# Nanobody mutations against a YlxR family protein

The target is a YlxR family protein from an Anaerolineae bacterium.

Target sequence: MAKKKHIPQRTCIGCRTVKSKRDMIRIVRTPAQTLIIDSTGKANGRGVYVCTETQCLEKGLKKERLAQALKITPSDEVVAQLFRSVHDELSKA

Starting nanobody, numbered sequentially along the chain: QVQLVESGGGLVQAGGSLRLSCAASGSTSGILFMGWYRQAPGKQRELVAAILGKTLIYYADSVKGRFTLSRDNAKNTVYLQMNSLKPEDTAVYYCNVISRRNYWGQGTQVTVSS

Co-folded model of the target and the binder:
């Protein structure tokens, strides 16, 4: 019996539904307690996913949602820097 | 395809105000970010302010408390209200829209004299 091809799926922290991870960006809390965008999927740390749709990003990048999902109390500066990183990542078109 | 029409730049005295606007048209249903960059002579282009969706707004530290970004979703238009202007705010201001692609306006000059 041939095995079916597996498609990786993850829960989006914005809409809280399971979707293909290829349509998402990964946000990682590093061991240094910073938040980065992980385009490789291999960065060390606790990671969460968010769809690159407006509604998902708008909900997922709120300070309270990030705190719950990443088990961190991020400062306003950390959240602002993450916003900037997402903006830069998506501007690469 | 998204087309951008900018307006509102000009010459103003230090301490004065200007309001920039940028109207987006065309394939606007997929817009993620709308906002403004600026570039002064001899400097790199910098992000001034951007809005994601309807509610998440970023401001550069140099403009917080003085500039206000707002969006009229019915018109797909963003406004940058610039108050308490300083000579350091002198730059060409570019509207920027991120959707499936990164779109730029042609730029509008803002000049703040002392």
């Amino acid at each position: 019996m041939a095995k079916k091809k597996h498609i990786p799926q993850r829960t989006c922290i914005g809409c809280r539904t399971v979707k293909s991870k290829r349509d998402m960006i990964r946000i990682v809390r590093t061991p240094a307690q910073t938040l980065i965008i992980d385009s490789t999927g291999k960065a060390n740390g606790r990671g969460v996913y968010v769809c690159t749709e407006t509604q998902c990003l708008e909900k997922g990048l709120k300070k309270e949602r990030l705190a719950q999902a990443l088990k961190i109390t991020p400062s306003d500066e950390v959240v602002a820097q993450l916003f900037r990183s997402v903006h830069d990542e998506l501007s690469k078109a | 395809q998204v087309q951008l029409v900018e307006s509102g730049g000009g010459l103003v005295q230090a301490g004065g105000s200007l309001r920039l606007s940028c109207a987006a048209s065309g394939s606007t249903s997929g817009i993620l970010f709308m906002g403004w960059y600026r570039q002064a002579p001899g400097k790199q282009r910098e992000l001034v302010a951007a809005i994601l969706g309807k509610t998440l707004i970023y401001y550069a530290d140099s403009v917080k408390g003085r500039f206000t970004l707002s969006r009229d979703n019915a018109k797909n238009t963003v406004y940058l209200q610039m108050n308490s202007l300083k000579p350091e705010d002198t730059a060409v201001y570019y509207c920027n829209v991120i959707s499936r692609r990164n779109y730029w306006g042609q730029g509008t000059q803002v000049t703040v004299s002392s």

The structures here are computed, and every binding outcome is inferred from them rather than measured.

## Phe33→Ala

The sequence containing Phe33→Ala is predicted to bind much more loosely, so the starting nanobody remains the working design. In CDR1, Phe33 rests against the target's Phe83 and His87, whereas alanine only grazes His87. New contacts from the binder's Tyr37 and Ala50 apparently cannot make up for the missing ring.

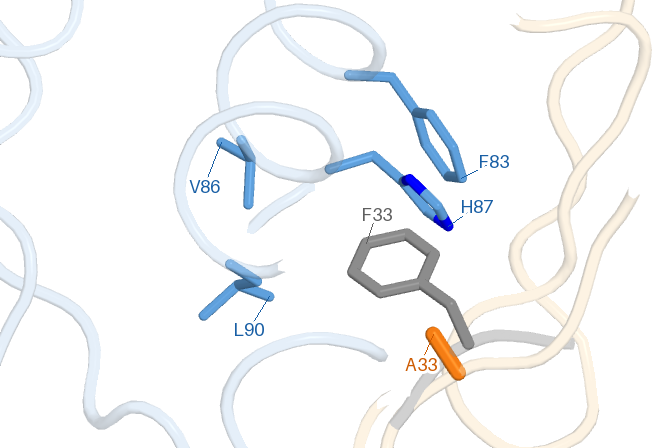
Phe33→Ala, with the old side chain gray, the new one orange, and target Phe83, Val86, His87 and Leu90 blue. The close-ups each come from a single predicted structure, whose polar contacts are dashed; a bond that most other predictions lack is treated as absent in the text.

## Leu56→Glu

Under Leu56→Glu, predicted affinity drops sharply. This CDR2 leucine lies against target Glu58, Leu61 and Phe83. Glutamate makes only glancing contact, and the neighboring binder Thr55 loses its hydrogen bonds to Glu58. The likely trouble is a negative charge placed beside both an acidic residue and a hydrophobic patch.

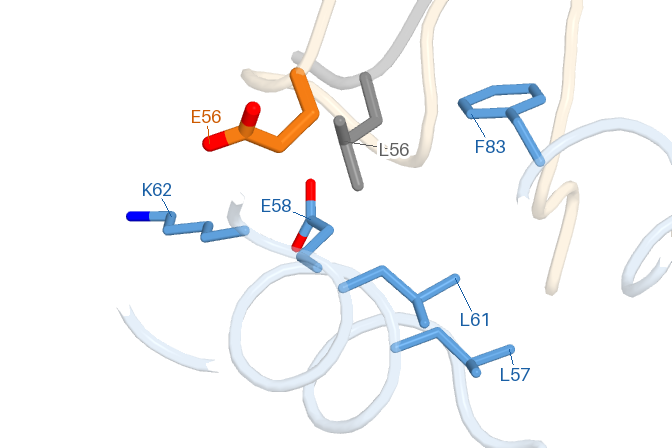
Leu56→Glu near target Glu58, Leu61, Lys62 and Phe83.

## Leu32→Pro

Were the binder to take on Leu32→Pro, the predicted result would be a large loss of binding. Leucine in CDR1 contacts target Glu53 and Thr54, while proline just brushes Thr54. Proline also restricts the backbone and lacks an amide hydrogen, which may suit this loop poorly.

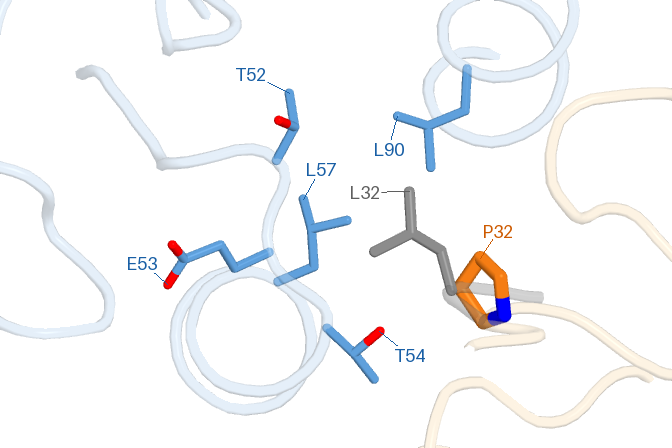
Leu32→Pro near target Thr52, Glu53 and Thr54.

## Lys54→Asp

Carrying Lys54→Asp, the binder is predicted to bind about as well as the working design, which is retained. Both residues hydrogen-bond to target Glu58 through the CDR2 backbone. An interaction that needs no particular side chain probably explains why even a charge reversal is tolerated.

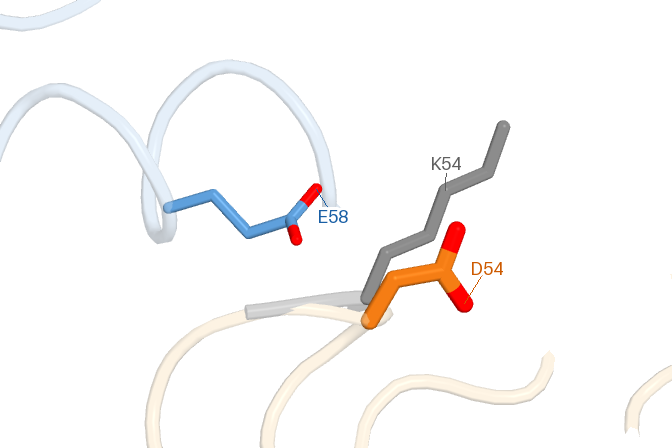
Lys54→Asp beside target Glu58.

## Ile31→Leu

The candidate containing Ile31→Leu binds more loosely in the prediction. The backbone of Ile31, in CDR1, hydrogen-bonds to target Thr54, and with leucine that bond disappears. Isoleucine branches closer to the backbone, so it may be better at holding the loop in position.

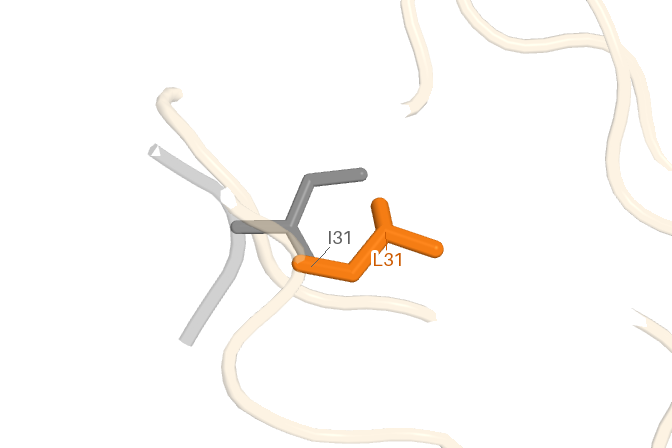
Ile31→Leu, with no target residue close enough to be drawn.

## Ile98→Thr

Under Ile98→Thr, computed affinity goes down. From CDR3, isoleucine spans target His87, Leu90 and Ser91, but threonine keeps only the Ser91 contact. A smaller, more polar side chain seems a poor cover for this partly hydrophobic stretch of helix.

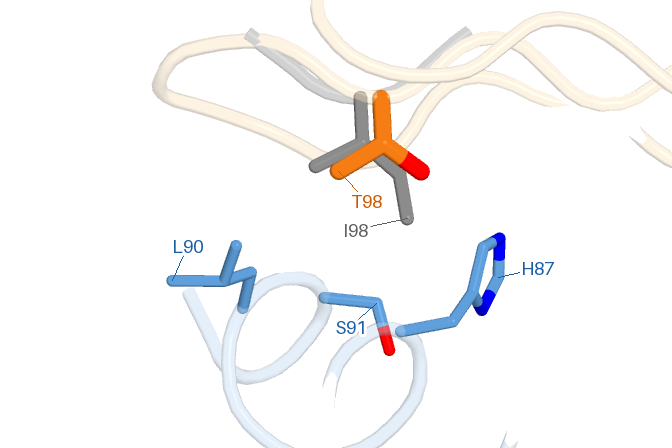
Ile98→Thr near target His87, Leu90 and Ser91.

## Thr55→Lys

Introducing Thr55→Lys would be expected to weaken binding. This CDR2 threonine hydrogen-bonds to target Glu58 through both backbone and side chain, and lysine preserves only the backbone bond. Despite the opposite charges, no salt bridge appears, suggesting that a short, well-placed hydroxyl serves Glu58 better than a long, flexible amine.

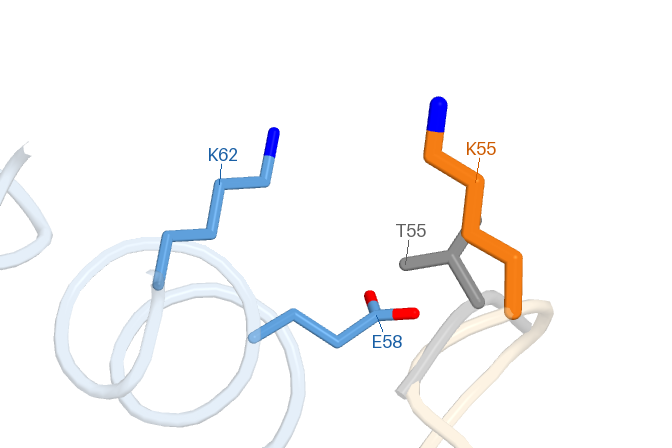
Thr55→Lys near target Glu58 and Lys62.

## Leu32→Lys

Carrying Leu32→Lys, the binder is improved in predicted binding, and this candidate becomes the working design. Leucine's contacts with target Glu53 and Thr54 give way to a hydrogen bond from lysine to the backbone of target Thr52. This polar edge seems to favor a donor that can reach it. Since lysine also gives up leucine's packing, that loss alone is unlikely to explain the proline result.

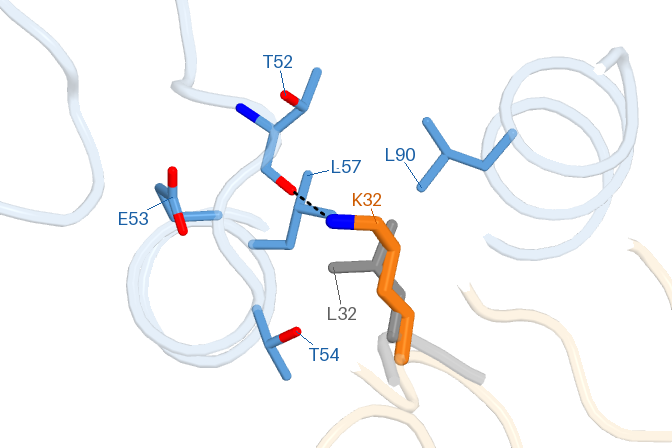
Leu32→Lys near target Thr52, Glu53 and Thr54.

## Asn96→Gln

The sequence containing Asn96→Gln is predicted to bind more tightly, and the mutation joins Lys32 in the working design. Asparagine, in CDR3, hardly reaches target His87, while glutamine hydrogen-bonds to it. The extra methylene plausibly brings the amide into better range, although binder Tyr37 loses its own hydrogen bond to that histidine.

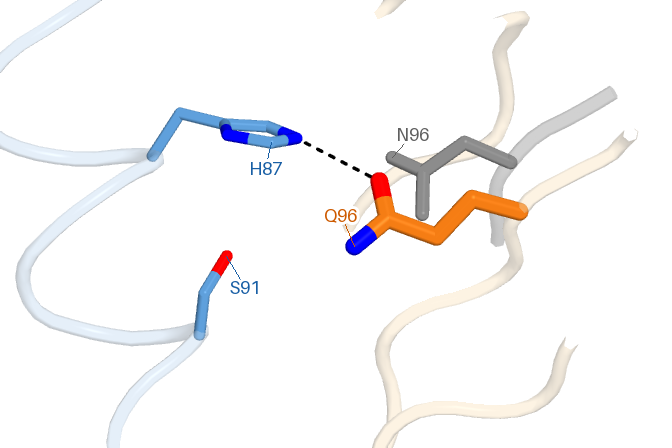
Asn96→Gln near target His87 and Ser91.

## Leu56→Met

Under Leu56→Met, predicted affinity holds steady, so leucine stays. In the working design it contacts target Leu61, Lys62 and Phe83. Methionine loses Lys62 but still meets the hydrophobic pair, as suits another uncharged, nonpolar side chain of similar size.

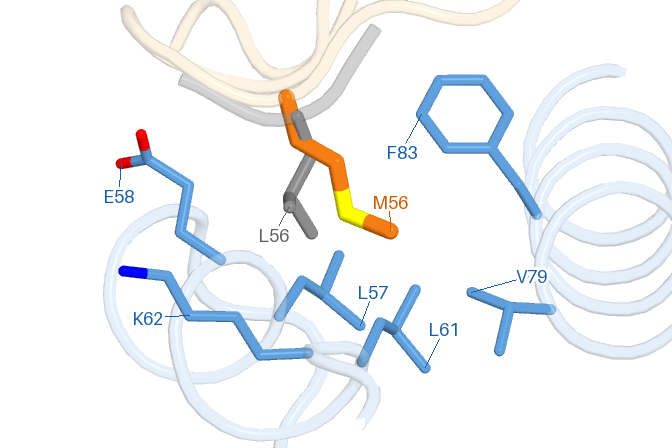
Leu56→Met near target Leu61, Lys62 and Phe83.

## Tyr58→Gly

Were the binder to take on Tyr58→Gly, predicted binding would hardly change, and the mutation is not adopted. The CDR2 tyrosine lies across target Ala80, Phe83 and Arg84, whereas glycine only skims Phe83. The binder's Ile31 and Leu47 lose contacts too. A new backbone hydrogen bond from binder Tyr59 to Arg84 may compensate, but the contacts do not fully explain this tolerance.

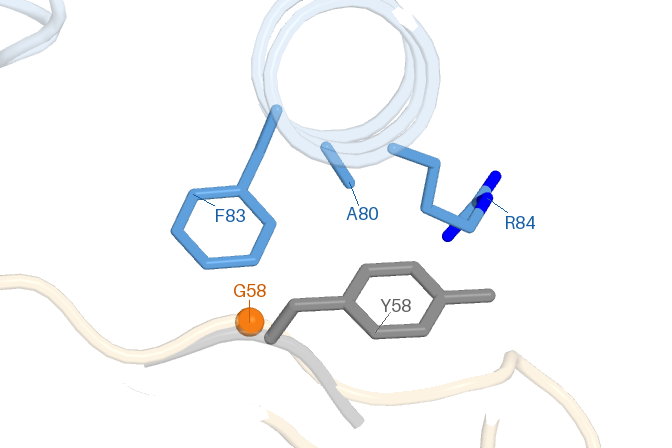
Tyr58→Gly near target Ala80, Phe83 and Arg84.

## Leu56→Val

Carrying Leu56→Val, the binder is essentially unchanged in predicted binding, and leucine again stays. Valine has no consistent target contact, and the interface rearranges. Binder Ile31 and Lys32 lose their hydrogen bonds, Phe33 trades target Phe83 for Leu57, and Leu52 picks up target Thr54. That shift complicates the comparison, but packing at position 56 looks dispensable, which points to charge as glutamate's problem.

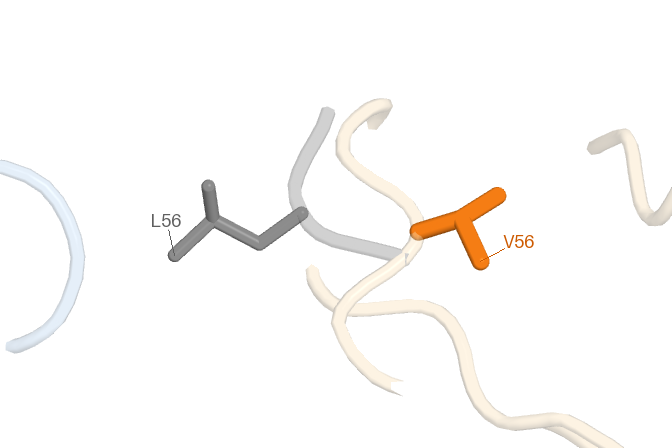
Leu56→Val, with the old binder laid onto the new pose and no target residue close enough to be drawn.

## Phe33→His

The candidate containing Phe33→His binds far more loosely in the prediction. Phenylalanine now contacts target Phe83, Val86, His87 and Leu90. Histidine touches and hydrogen-bonds to His87 but loses the hydrophobic partners, and the hydrogen bonds from binder Ile31 and Lys32 vanish. Together with the alanine result, this suggests the site needs nonpolar bulk that a smaller, polar ring cannot supply.

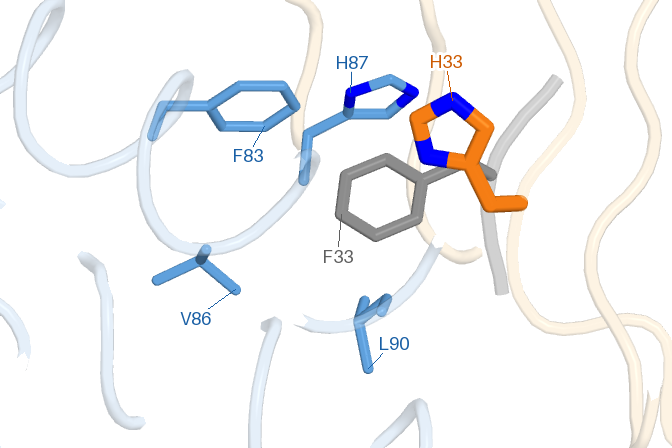
Phe33→His near target Phe83, Val86, His87 and Leu90.

## Tyr58→Trp

Under Tyr58→Trp, predicted affinity goes up, and Trp58 enters the working design alongside Lys32 and Gln96. Tryptophan keeps tyrosine's contacts with target Ala80, Phe83 and Arg84 and adds a hydrogen bond to the Ala80 backbone. Binder Thr55 also settles against target Glu58. Because glycine matches tyrosine, ring contact alone seems to offer little, and the gain may come from the indole's particular fit and its NH donor.

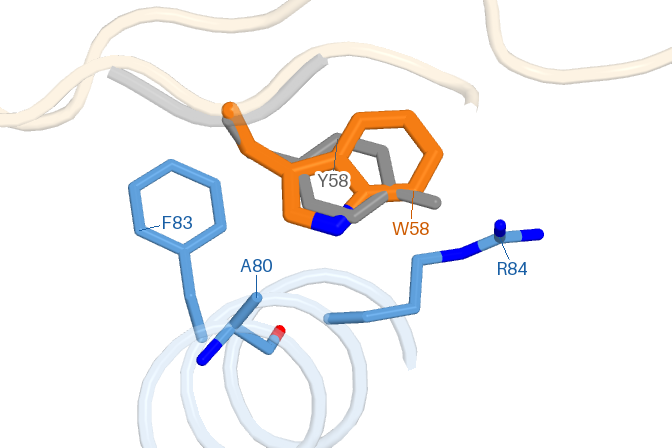
Tyr58→Trp near target Ala80, Phe83 and Arg84.

## Trp58→Asp

Introducing Trp58→Asp would be expected to cost binding, so tryptophan remains. Aspartate forms a salt bridge with target Arg84 and still touches Phe83, but gives up both the packing and the hydrogen bond at Ala80. Binder Leu47 also loses Arg84. The ion pair apparently offers less than the indole does.

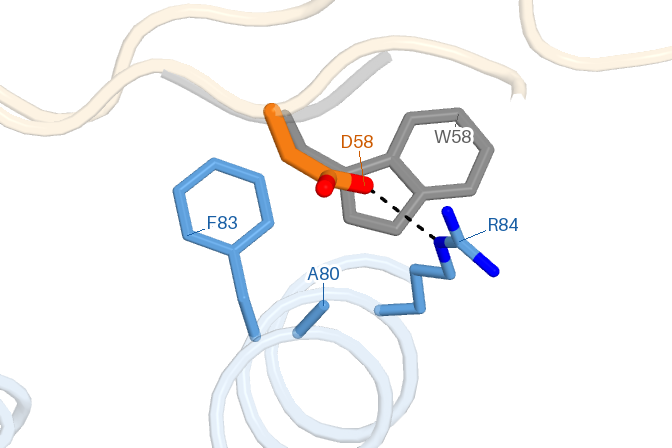
Trp58→Asp near target Ala80, Phe83 and Arg84.

## Gly30→Gln

Carrying Gly30→Gln, the binder is on a par with the working design in predicted binding, and glycine is kept. Either residue at this CDR1 position only grazes target Thr54, so the added side chain seems to find nothing to engage.

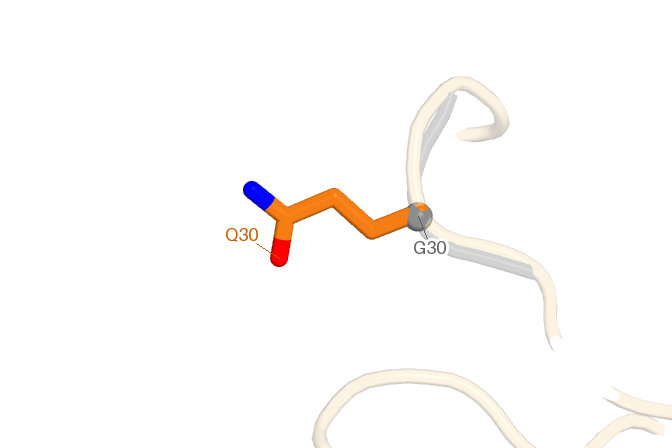
Gly30→Gln, with no target residue close enough to be drawn.

## Leu52→Phe

The sequence containing Leu52→Phe is predicted to bind much more loosely. This CDR2 leucine nestles among target Leu57, Glu58, Leu61 and Phe83. Phenylalanine keeps Leu57 and Phe83 and reaches Leu90, but loses Glu58 and Leu61, while binder Thr55 and Leu56 each give up some packing. The larger, flat ring probably fits poorly and disturbs the loop around it.

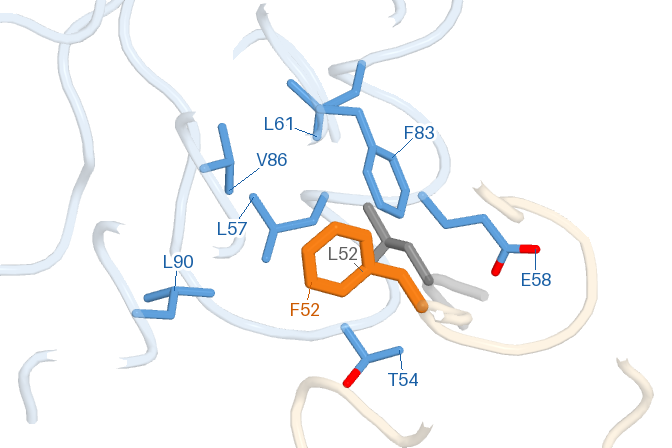
Leu52→Phe near target Leu57, Glu58, Leu61, Phe83 and Leu90.

## Arg100→Gln

Under Arg100→Gln, computed affinity stays about level, and arginine is retained. Both side chains at this CDR3 position make only marginal contact with target Ala93, so the positive charge appears to contribute little.

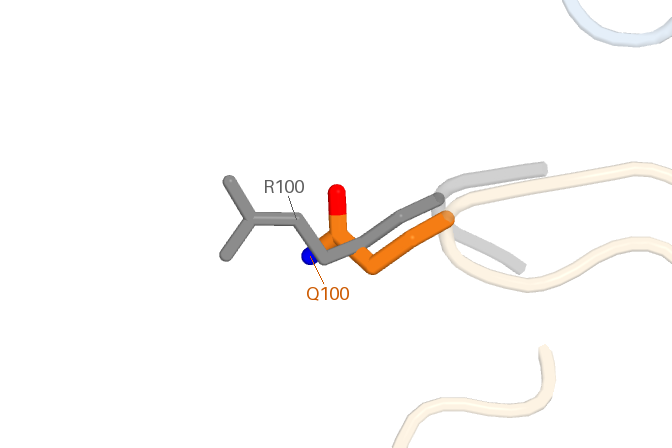
Arg100→Gln, with no target residue close enough to be drawn.

## Leu32→Lys + Tyr58→Trp + Asn96→Gln

The best design overall carries these three mutations. It is predicted to bind far better than the starting nanobody, and its modelled interface is confident.

Final sequence: QVQLVESGGGLVQAGGSLRLSCAASGSTSGIKFMGWYRQAPGKQRELVAAILGKTLIWYADSVKGRFTLSRDNAKNTVYLQMNSLKPEDTAVYYCQVISRRNYWGQGTQVTVSS

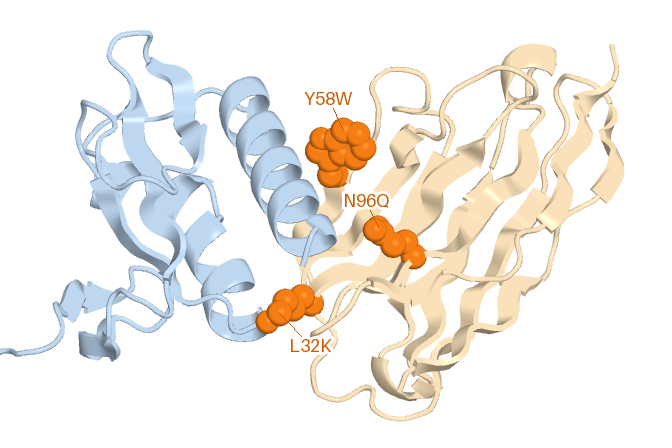
The final complex, with the target pale blue, the binder pale orange, and side chains that differ from the start as orange spheres.

## What this target wants from a binder

The predictions favor a closely fitted hydrophobic center on the target's helices. Binder Phe33 supplies a nonpolar ring against target Phe83, Val86 and His87, and Leu52 fits among target Leu57, Leu61 and Phe83. Binder Ile98 covers target His87, Leu90 and Ser91. Framework Tyr37 and Leu47 and CDR2 Ala50 also contact this surface, though their importance is untested.

Around that center, the predictions favor hydrogen-bonding groups with the right reach. On the binder, these are Lys32 to the target's Thr52 backbone, Thr55 to Glu58, Trp58 to the Ala80 backbone, and Gln96 to His87 and, in the final model, Ser91. Isoleucine is preferred over leucine at binder position 31, where the backbone bonds to target Thr54. Binder positions 30, 54 and 100 tolerate the substitutions tried, and position 56 accepts leucine, methionine or valine.

The largest predicted penalties come from shrinking Phe33 or making it polar, enlarging Leu52 to phenylalanine, and putting proline at binder position 32 or glutamate at 56. Opposite charges are no shortcut either, since the predictions prefer threonine to lysine beside target Glu58, and tryptophan to aspartate beside target Arg84.